# Fitting a minibinder to a putative 4-hydroxy-4-methyl-2-oxoglutarate aldolase

The surface this binder covers is a patch of mostly hydrophobic strands, bordered by loops that carry both acidic and basic side chains. It belongs to a putative 4-hydroxy-4-methyl-2-oxoglutarate aldolase from Actinomycetota. Every structure and binding outcome described here is computed, not measured.

Target sequence: MDRLGVLDSRIQAVWPGARVAGPALTIWTRAGDNLLIHQALTVVRPGDVIVVNGEGDESRALIGELIGGRAKARGCAGFVIDGAIRDAEGLGELGMPVFARAVTPAGPYKNGPGRMHETIAVGGVAVAPGDILIGDADGVVMVPQARAAEIADAAEAVLRKEDGMRAEIERGA

Starting 65-residue minibinder: SEEENEEKVERFRKAMEEAFKSSGKEDNFLKVFKILAEAFEEAGDNEELRKRLAELSQEIFEKSR

Folding the sequences together gives this model.
Amino acid sequence: MDRLGVLDSRIQAVWPGARVAGPALTIWTRAGDNLLIHQALTVVRPGDVIVVNGEGDESRALIGELIGGRAKARGCAGFVIDGAIRDAEGLGELGMPVFARAVTPAGPYKNGPGRMHETIAVGGVAVAPGDILIGDADGVVMVPQARAAEIADAAEAVLRKEDGMRAEIERGA
Amino acid sequence: SEEENEEKVERFRKAMEEAFKSSGKEDNFLKVFKILAEAFEEAGDNEELRKRLAELSQEIFEKSR
């Protein structure tokens, strides 16, 4: 069942007028650490929204203007972070949408651990890779991607059929 | 090809606009953004198509206000 997921109301735009819409590139990182966010910058694609489970830690910023600028250069549509950020004004000047639980000046660790491309919890909502994140002045919602439903349906069809022809299509994954 | 990408963008645009016009405004919102999710999944690593889809999503988001 596909339904809107409304993220915890404390996850809000960090600069006035920030708006985002795009598919999730999901990250989990331990509290206060941004190693995996740096790694995501090497694979982020145009239109992606970098979505981070930072364990809700508000004590250390996971990103600032430098990471924001690098993400912008890659065509990143924005960030949704269950955690803290810094440089809100600078991110606004860049035009990089960022939604976060908190703003703090303290910097992050960069040691890991973390994971990428897995389903994560952000603001109390399960976000799978490719789910659409939509944010504006009122907060952030998640729209489950039709792909997840389509993949489940396709897998069920193959299991019922067990036909070699359909298996050829799936082998490319 | 650029022509194939433009055809895909136009098909998605029309599908999203059509979904916007159906009844049930909350359902329209959900349908439109599910189509967007399908578009990005189909685009995969096609960066040119993804750039066009990102532009399309901004247009649709602005219209939904």

At the start, binder helix 2 lays Phe29, Leu30, Phe33 and Leu36 across a patch formed by target Leu4, Ile132, Ile134, Val141 and Val143. Helix 3 runs from the target's Arg45 loop to its Arg19. Each step is compared with the baseline, meaning the best design up to that point.

## Step 1: F29L

What happens when F29L puts a smaller hydrophobic side chain on helix 2?

Prediction: The replacement is predicted to strengthen binding, and it enters the baseline. Binder Phe29 rests against target Leu4, Ile134 and Val141, whereas leucine only grazes Leu4 and Ile134. The binder shifts, its Phe33 gaining target Leu4, Val141 and Met142 while its Phe61 loses packing against target Arg19 and Val20. The benefit may come from this reseating.

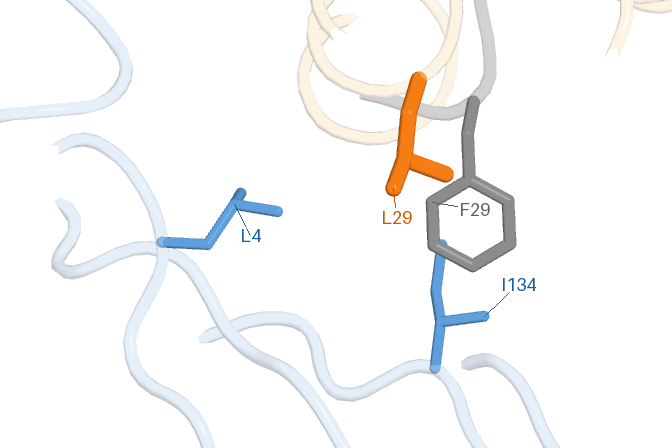
F29L beside target Leu4 and Ile134, with the old side chain in gray laid onto the new pose, the new one in orange and target residues in blue. Each close-up shows one of several predicted models, with close polar atoms joined by dashes; only those that persist from model to model count as bonds in the text.

## Step 2: F40A, F61Y, E62K, R65E

How does F40A in helix 2 combine with F61Y, E62K and R65E near the binder's C-terminus?

Prediction: Predicted binding is much weaker, and the baseline stays. The variant cannot be placed reliably, so only the old contacts offer clues. Alanine removes the ring that covers target Pro23 and Gly47, while tyrosine adds a hydroxyl to the ring lying against target Ala21 and Ile134. Either could matter, as could the charge reversals near target Arg19.

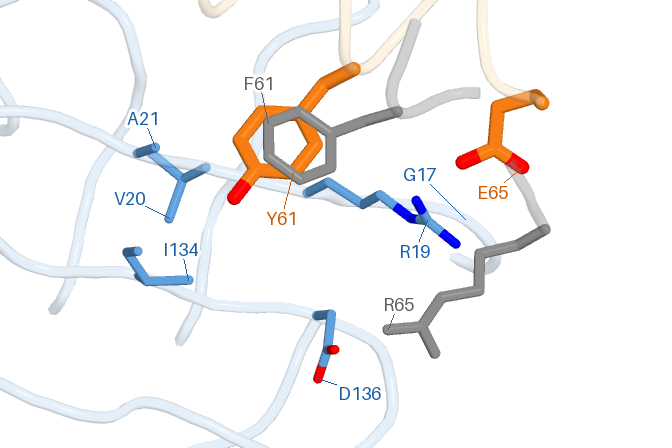
F61Y and R65E with target Arg19, Val20, Ala21 and Ile134.

## Step 3: F33L

Can leucine stand in for phenylalanine in the middle of helix 2?

Prediction: The calculation strongly disfavors F33L, and it is dropped. Binder Phe33 spans target Leu4, Ile132 to Ile134, and Val141 to Val143. With leucine, no dependable bound arrangement emerges. Lost hydrophobic coverage is a tempting explanation, but the old contacts alone cannot establish it.

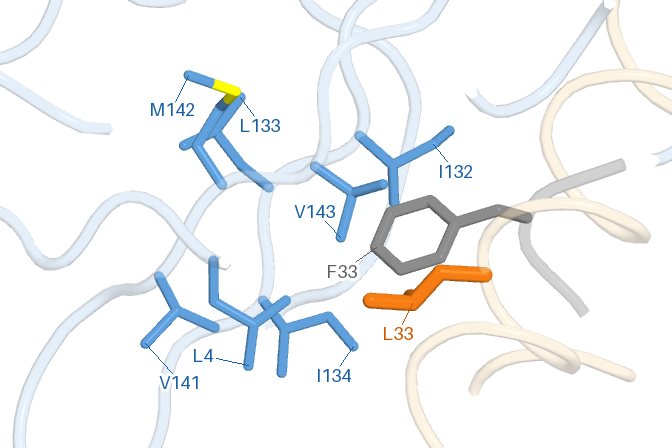
F33L among target Leu4, Ile132, Ile134 and Val143.

## Step 4: F33A

What if F33A cuts the same side chain down to a methyl group?

Prediction: Predicted binding is stronger, and Ala33 joins the baseline. Of the ring's partners, alanine keeps only target Ile132 and Val143. Elsewhere, binder Glu26 gains target Leu4, binder Leu30 gains target Val143, and binder Phe61 regains packing with target Arg19. These neighbors may compensate, and size alone evidently does not order the outcomes here.

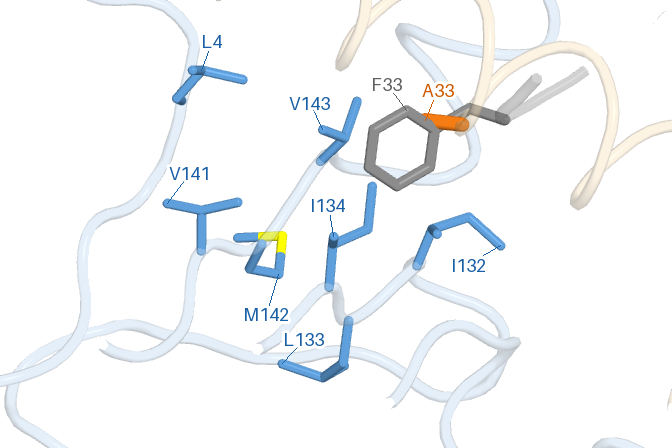
F33A with target Ile132, Ile134, Val141 and Val143.

## Step 5: V32L

What does an extra carbon do at binder position 32 in helix 2?

Prediction: V32L is predicted to weaken binding, so valine stays. Both side chains lie against target Ile134, and the contacts do not explain the difference.

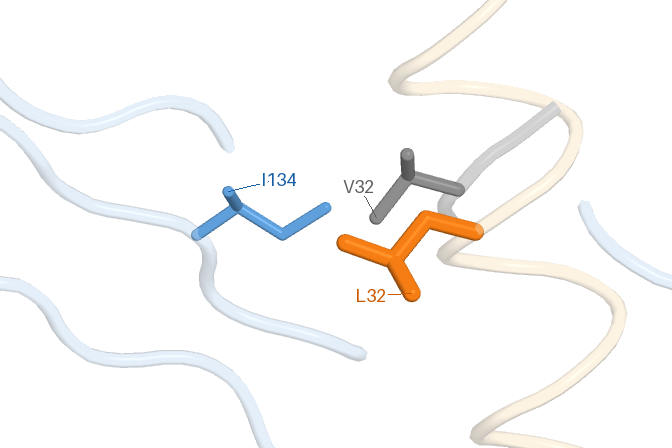
V32L next to target Ile134.

## Step 6: A33L, L36F, E47Q, R50E

How does the binder fare with A33L and L36F in helix 2, plus E47Q and R50E in helix 3?

Prediction: The set is heavily disfavored by the calculation and is discarded. Its placement is uncertain. In the baseline, binder Arg50 forms a salt bridge with target Asp48 and a hydrogen bond to the backbone of target Pro46, which binder Glu47 also touches. Glutamate at 50 could repel Asp48, and larger residues at 33 and 36 could crowd target Ile132, but neither effect is isolated.

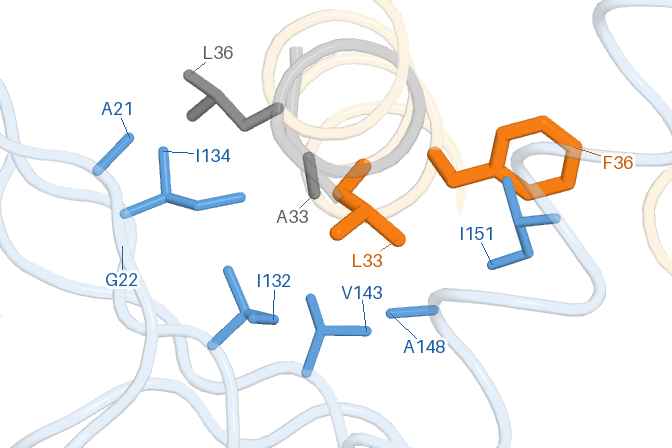
A33L and L36F with target Ala21, Ile132, Ile134 and Val143.

## Step 7: G24S, A33L, E47D, S64N

What if A33L comes instead with G24S in a loop and E47D and S64N in helix 3?

Prediction: The calculation favors this set, and all four replacements carry forward. The binder shifts, and its Leu33 adds target Leu133, Ile134 and Met142 to alanine's partners. Salt bridges form from binder Asp47 to target Arg45 and from binder Lys34 to target Asp2. Binder Asn64 gives up serine's hydrogen bond to target Arg19, and position 24 still makes no lasting contact.

This design differs from that of step 3 only by G24S, E47D and S64N. Something among them apparently makes Leu33 workable, though no single replacement can take the credit.

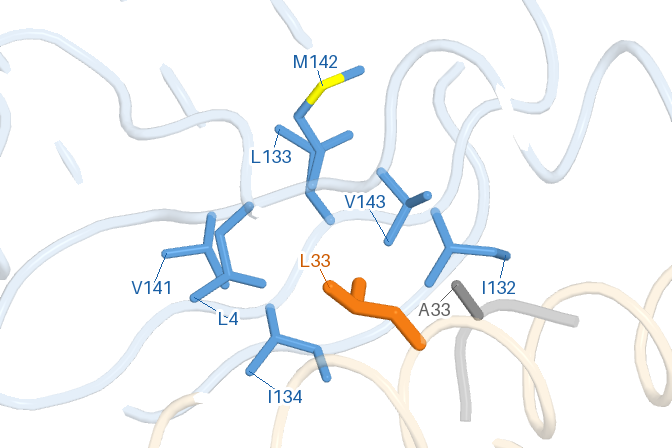
A33L among target Ile132, Leu133, Ile134, Met142 and Val143.

## Step 8: K21N, L33F, K34I, A37V

What follows from K21N in helix 1 together with L33F, K34I and A37V in helix 2?

Prediction: Predicted binding is far weaker, leaving the baseline in place. Binder Phe33, Ile34 and Val37 reach toward target Ala148, Ile151, Ala152 and Ala155, while position 21 stays out of steady contact. The salt bridge to target Asp2 disappears, and binder Glu26 and Leu30 leave target Leu4. A more hydrophobic helix face may be settling onto a neighboring patch.

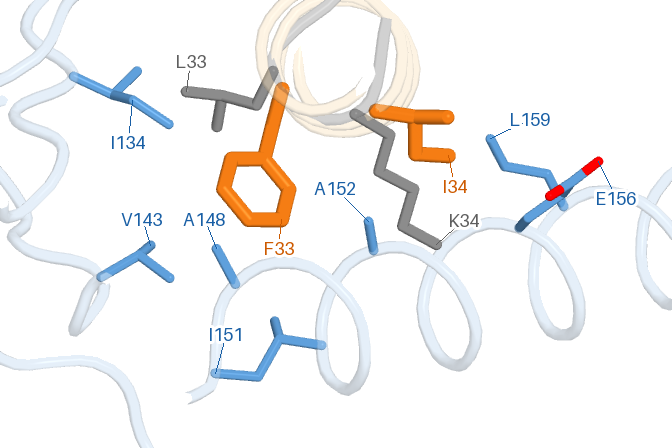
L33F and K34I with target Ile134, Val143, Ile151 and Ala152, the old binder laid onto the new pose.

## Step 9: S57V

Does it matter if S57V makes a small polar residue of helix 3 hydrophobic?

Prediction: Predicted binding is about the same, and serine is retained. Either residue only brushes target Ala21. Binder Phe61 gains contacts with target Arg19 and Val20, while binder Lys34 loses target Asp2 and binder Gln58 loses its hydrogen bond to target Arg19. These changes may cancel.

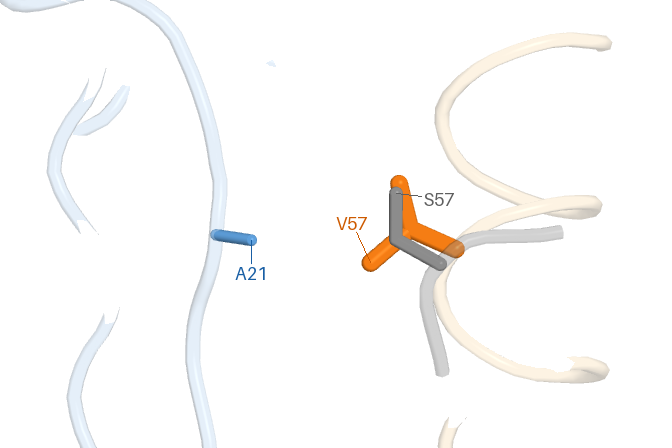
S57V near target Ala21.

## Step 10: N46L

What does N46L do in the loop joining helices 2 and 3?

Prediction: It is predicted to weaken binding sharply and is not kept. Binder Asn46 hardly reaches target Arg45, yet the variant has no clear docking position, so the contacts offer little explanation. Asparagine often caps the start of a helix, a role leucine could not fill here.

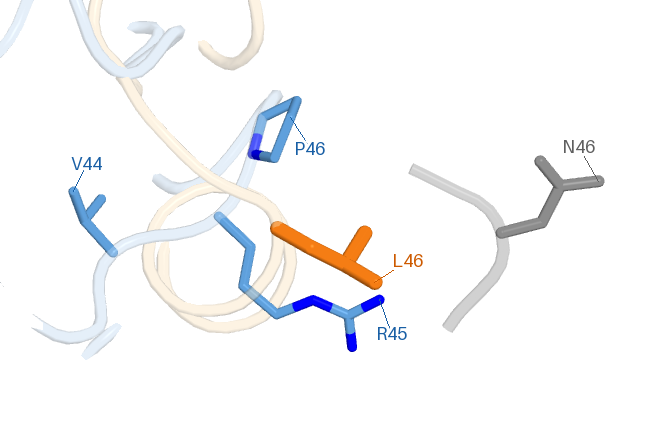
N46L near target Val44, Arg45 and Pro46, the variant laid onto the earlier pose.

## Step 11: K51R

How does exchanging one positive side chain for another in helix 3 play out?

Prediction: K51R leaves predicted binding essentially unchanged, so lysine stays. Arginine makes fuller contact with target Pro46, which lysine only skims, but that added contact brings no evident advantage.

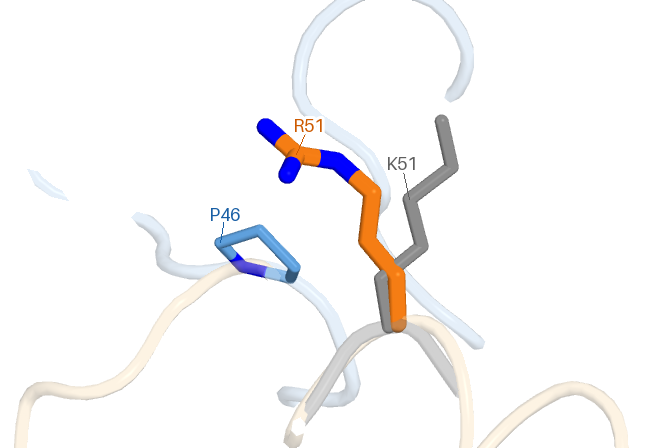
K51R beside target Pro46.

## Step 12: L30K, E41L, K51Y, R65L

What is the joint effect of L30K and E41L in helix 2, K51Y in helix 3 and R65L at the C-terminus?

Prediction: The calculation strongly disfavors the group, and the baseline holds. Binder Leu30 lies along target Asp2, Arg3 and Leu4, but lysine keeps only Leu4. Binder Tyr51 meets target Pro46, and the new leucines make only glancing contact. As the binder moves, its Leu29 and Val32 come off target Ile134, so lost hydrophobic packing is a plausible cost.

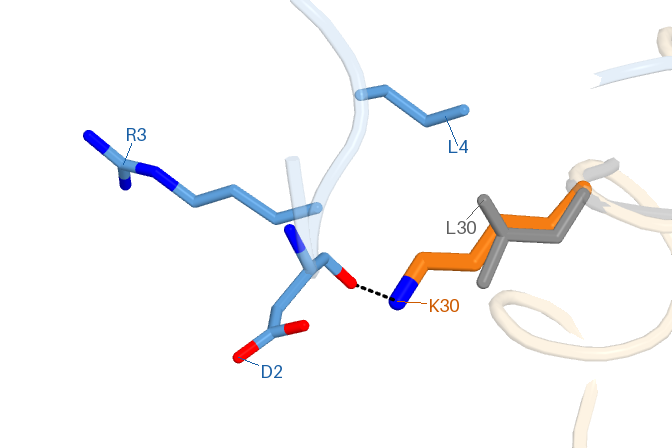
L30K with target Asp2, Arg3 and Leu4, the old binder laid onto the new pose.

## Step 13: L33K, K34N, G44E, R50W

Where do L33K and K34N in helix 2, G44E in the following loop and R50W in helix 3 lead?

Prediction: Together they are predicted to weaken binding greatly, and none is kept. No trustworthy complex results. Lysine at 33 would put a charge against hydrophobic target Ile132, Ile134 and Val143, while K34N and R50W remove the salt bridges to target Asp2 and Asp48. Binder Gly44 has little target contact, but its flexibility may serve the loop.

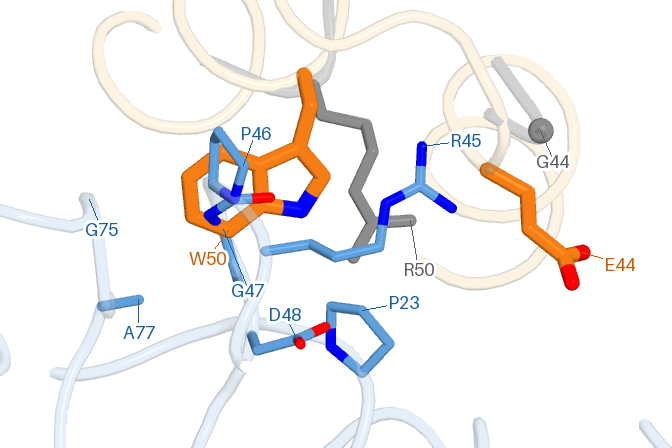
R50W and G44E near target Arg45, Pro46 and Asp48, the variant laid onto the earlier pose.

## Step 14: A37M

What happens when A37M extends a long, flexible side chain from helix 2?

Prediction: Predicted binding is much weaker, so alanine remains. Methionine presses against target Ile132, which alanine only grazes. However, the binder shifts, its Leu29 and Val32 losing target Ile134 and its Leu33 losing target Leu133. Despite new contacts for binder Glu26 and Leu30, the added bulk seems to lever the helix off the strand.

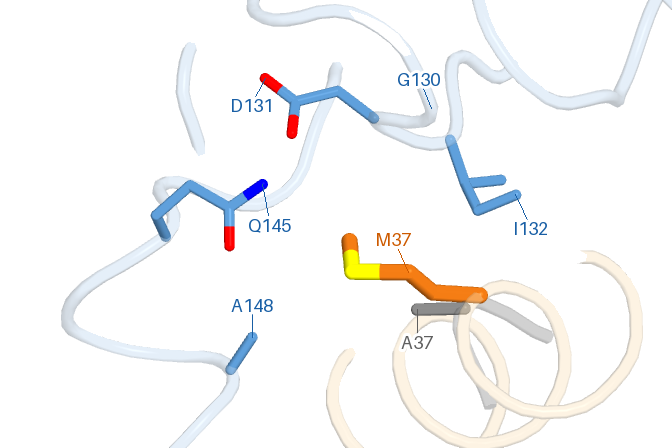
A37M with target Ile132, Gln145 and Ala148, the old binder laid onto the new pose.

## Step 15: L29K, L36A, A37F, S57A

How do L29K, L36A and A37F in helix 2 fare alongside S57A in helix 3?

Prediction: The set is strongly disfavored by the calculation and is left behind. Its bound position is unresolved. L29K puts a charge where leucine meets target Leu4 and Ile134, and L36A trims a partner of target Ile132. Binder Phe37 may crowd the interface as methionine seems to, while S57A alters only a faint contact with target Ala21.

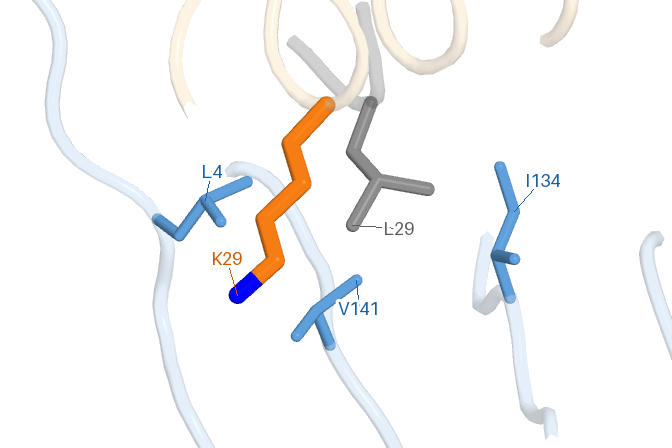
L29K near target Leu4, Ile134 and Val141, the variant laid onto the earlier pose.

## Step 16: K34N

What does K34N do on its own in helix 2?

Prediction: It is predicted to weaken binding substantially, and lysine stays. Binder Lys34 pairs with target Asp2, whereas the short, neutral asparagine sits against target Ala148 and Ile151. Binder Asp27 gains a salt bridge to target Arg3, but binder Val32 and Leu33 lose target Ile134 and Leu133, respectively. Lysine may help keep the helix aligned.

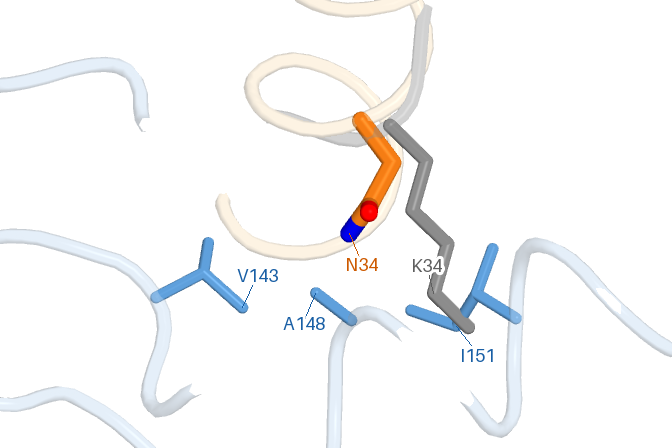
K34N with target Val143, Ala148 and Ile151, the old binder laid onto the new pose.

## Step 17: D45S

Does removing a negative charge from the loop before helix 3 change anything?

Prediction: The calculation is roughly indifferent to D45S, so the baseline keeps aspartate. Both residues hydrogen-bond to target Arg45 through their backbone, which probably explains why the swap is tolerated.

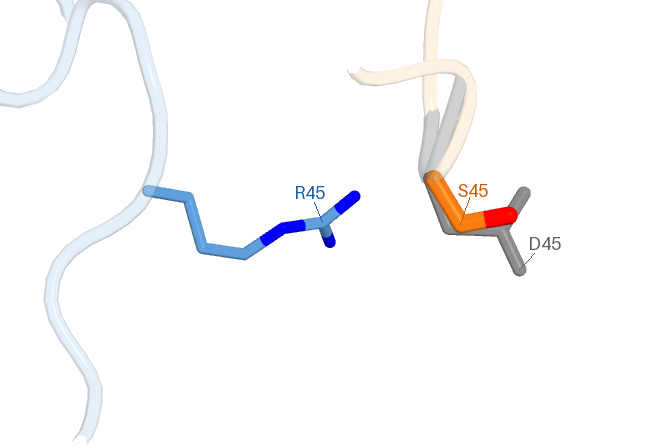
D45S beside target Arg45, the old binder laid onto the new pose.

## Step 18: K25D, L33W, F40H, D45Y

What comes of K25D, L33W and F40H along helix 2, with D45Y in the loop?

Prediction: Predicted binding is far weaker, and the baseline is unchanged. The variant has no reliable placement. Binder Lys25 forms salt bridges with target Asp136 and Asp138, which aspartate would be expected to repel. Tryptophan may also be too large for leucine's site, and histidine offers target Pro23 a more polar ring. These effects cannot be separated.

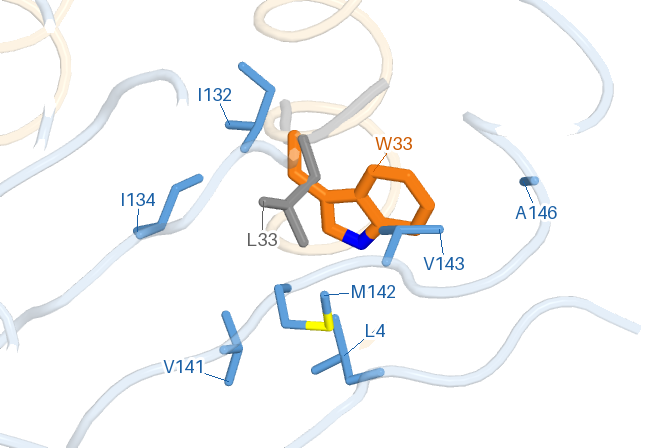
L33W among target Leu4, Ile132, Ile134 and Val143, the variant laid onto the earlier pose.

## Step 19: K34Q

How does glutamine, one carbon longer than asparagine, serve at binder position 34?

Prediction: K34Q is heavily disfavored by the calculation and is not adopted. Glutamine trades the salt bridge with target Asp2 for contact with target Ile151. The shifted binder gains hydrogen bonds to target Gln145, but its Leu29, Val32 and Leu33 lose target Leu4, Ile134 and Leu133, respectively. The similar outcomes for both amides suggest that lysine's charge or reach matters.

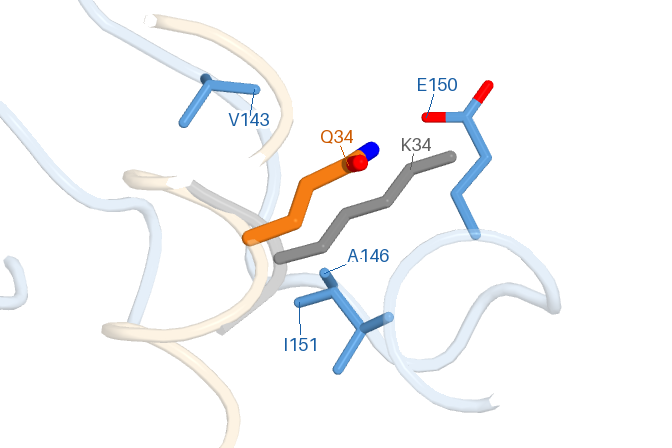
K34Q with target Val143 and Ile151, the old binder laid onto the new pose.

## The final design

The best design is the baseline from step 7, which differs from the start by G24S, F29L, F33L, E47D and S64N. Its predicted binding is far stronger than the starting design's, and its interface is modelled with confidence.

Final sequence: SEEENEEKVERFRKAMEEAFKSSSKEDNLLKVLKILAEAFEEAGDNDELRKRLAELSQEIFEKNR

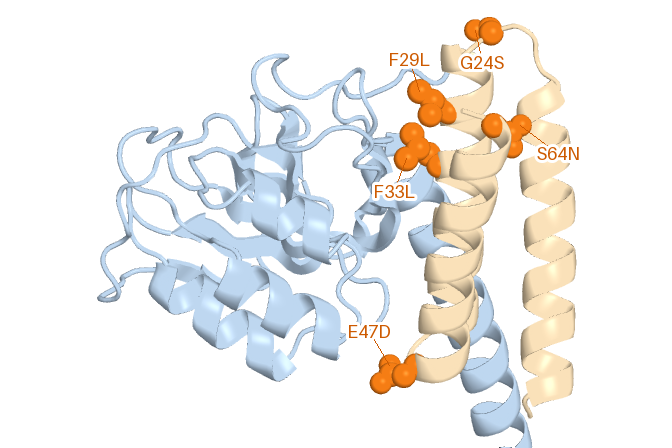
The whole final complex, with the target in pale blue, the binder in pale orange and side chains that differ from the start as orange spheres.

## What this target wants from a binder

The predictions favor a helix face of moderately sized aliphatic side chains. Binder Leu29, Leu30, Val32, Leu33 and Leu36 cover target Leu4, Ile132 to Ile134, and Val143, with binder Phe40 and Phe61 nearby on target Pro23 and Ala21. Position 33 depends on context: alanine is favored as a single replacement, and leucine only with certain accompanying changes.

Around this center, the favored design matches the target's charges. Binder Lys25 pairs with target Asp136 and Asp138, and binder Lys34, Asp47 and Arg50 pair with target Asp2, Arg45 and Asp48, respectively. Lys34 has the most direct support, although its salt bridge vanishes without net cost in step 9 and may not be its whole contribution. Binder positions 45, 51 and 57 tolerate serine, arginine and valine, respectively.

The predictions argue against extra bulk at binder positions 32 and 37, neutral amides at 34, and leucine in place of Asn46. Charges on the hydrophobic face also look unfavorable, though they appear only in combinations. Above all, the favored arrangement keeps helix 2 seated over target Ile134: every strongly disfavored variant that docks in a shifted position loses the contact between that residue and binder Val32.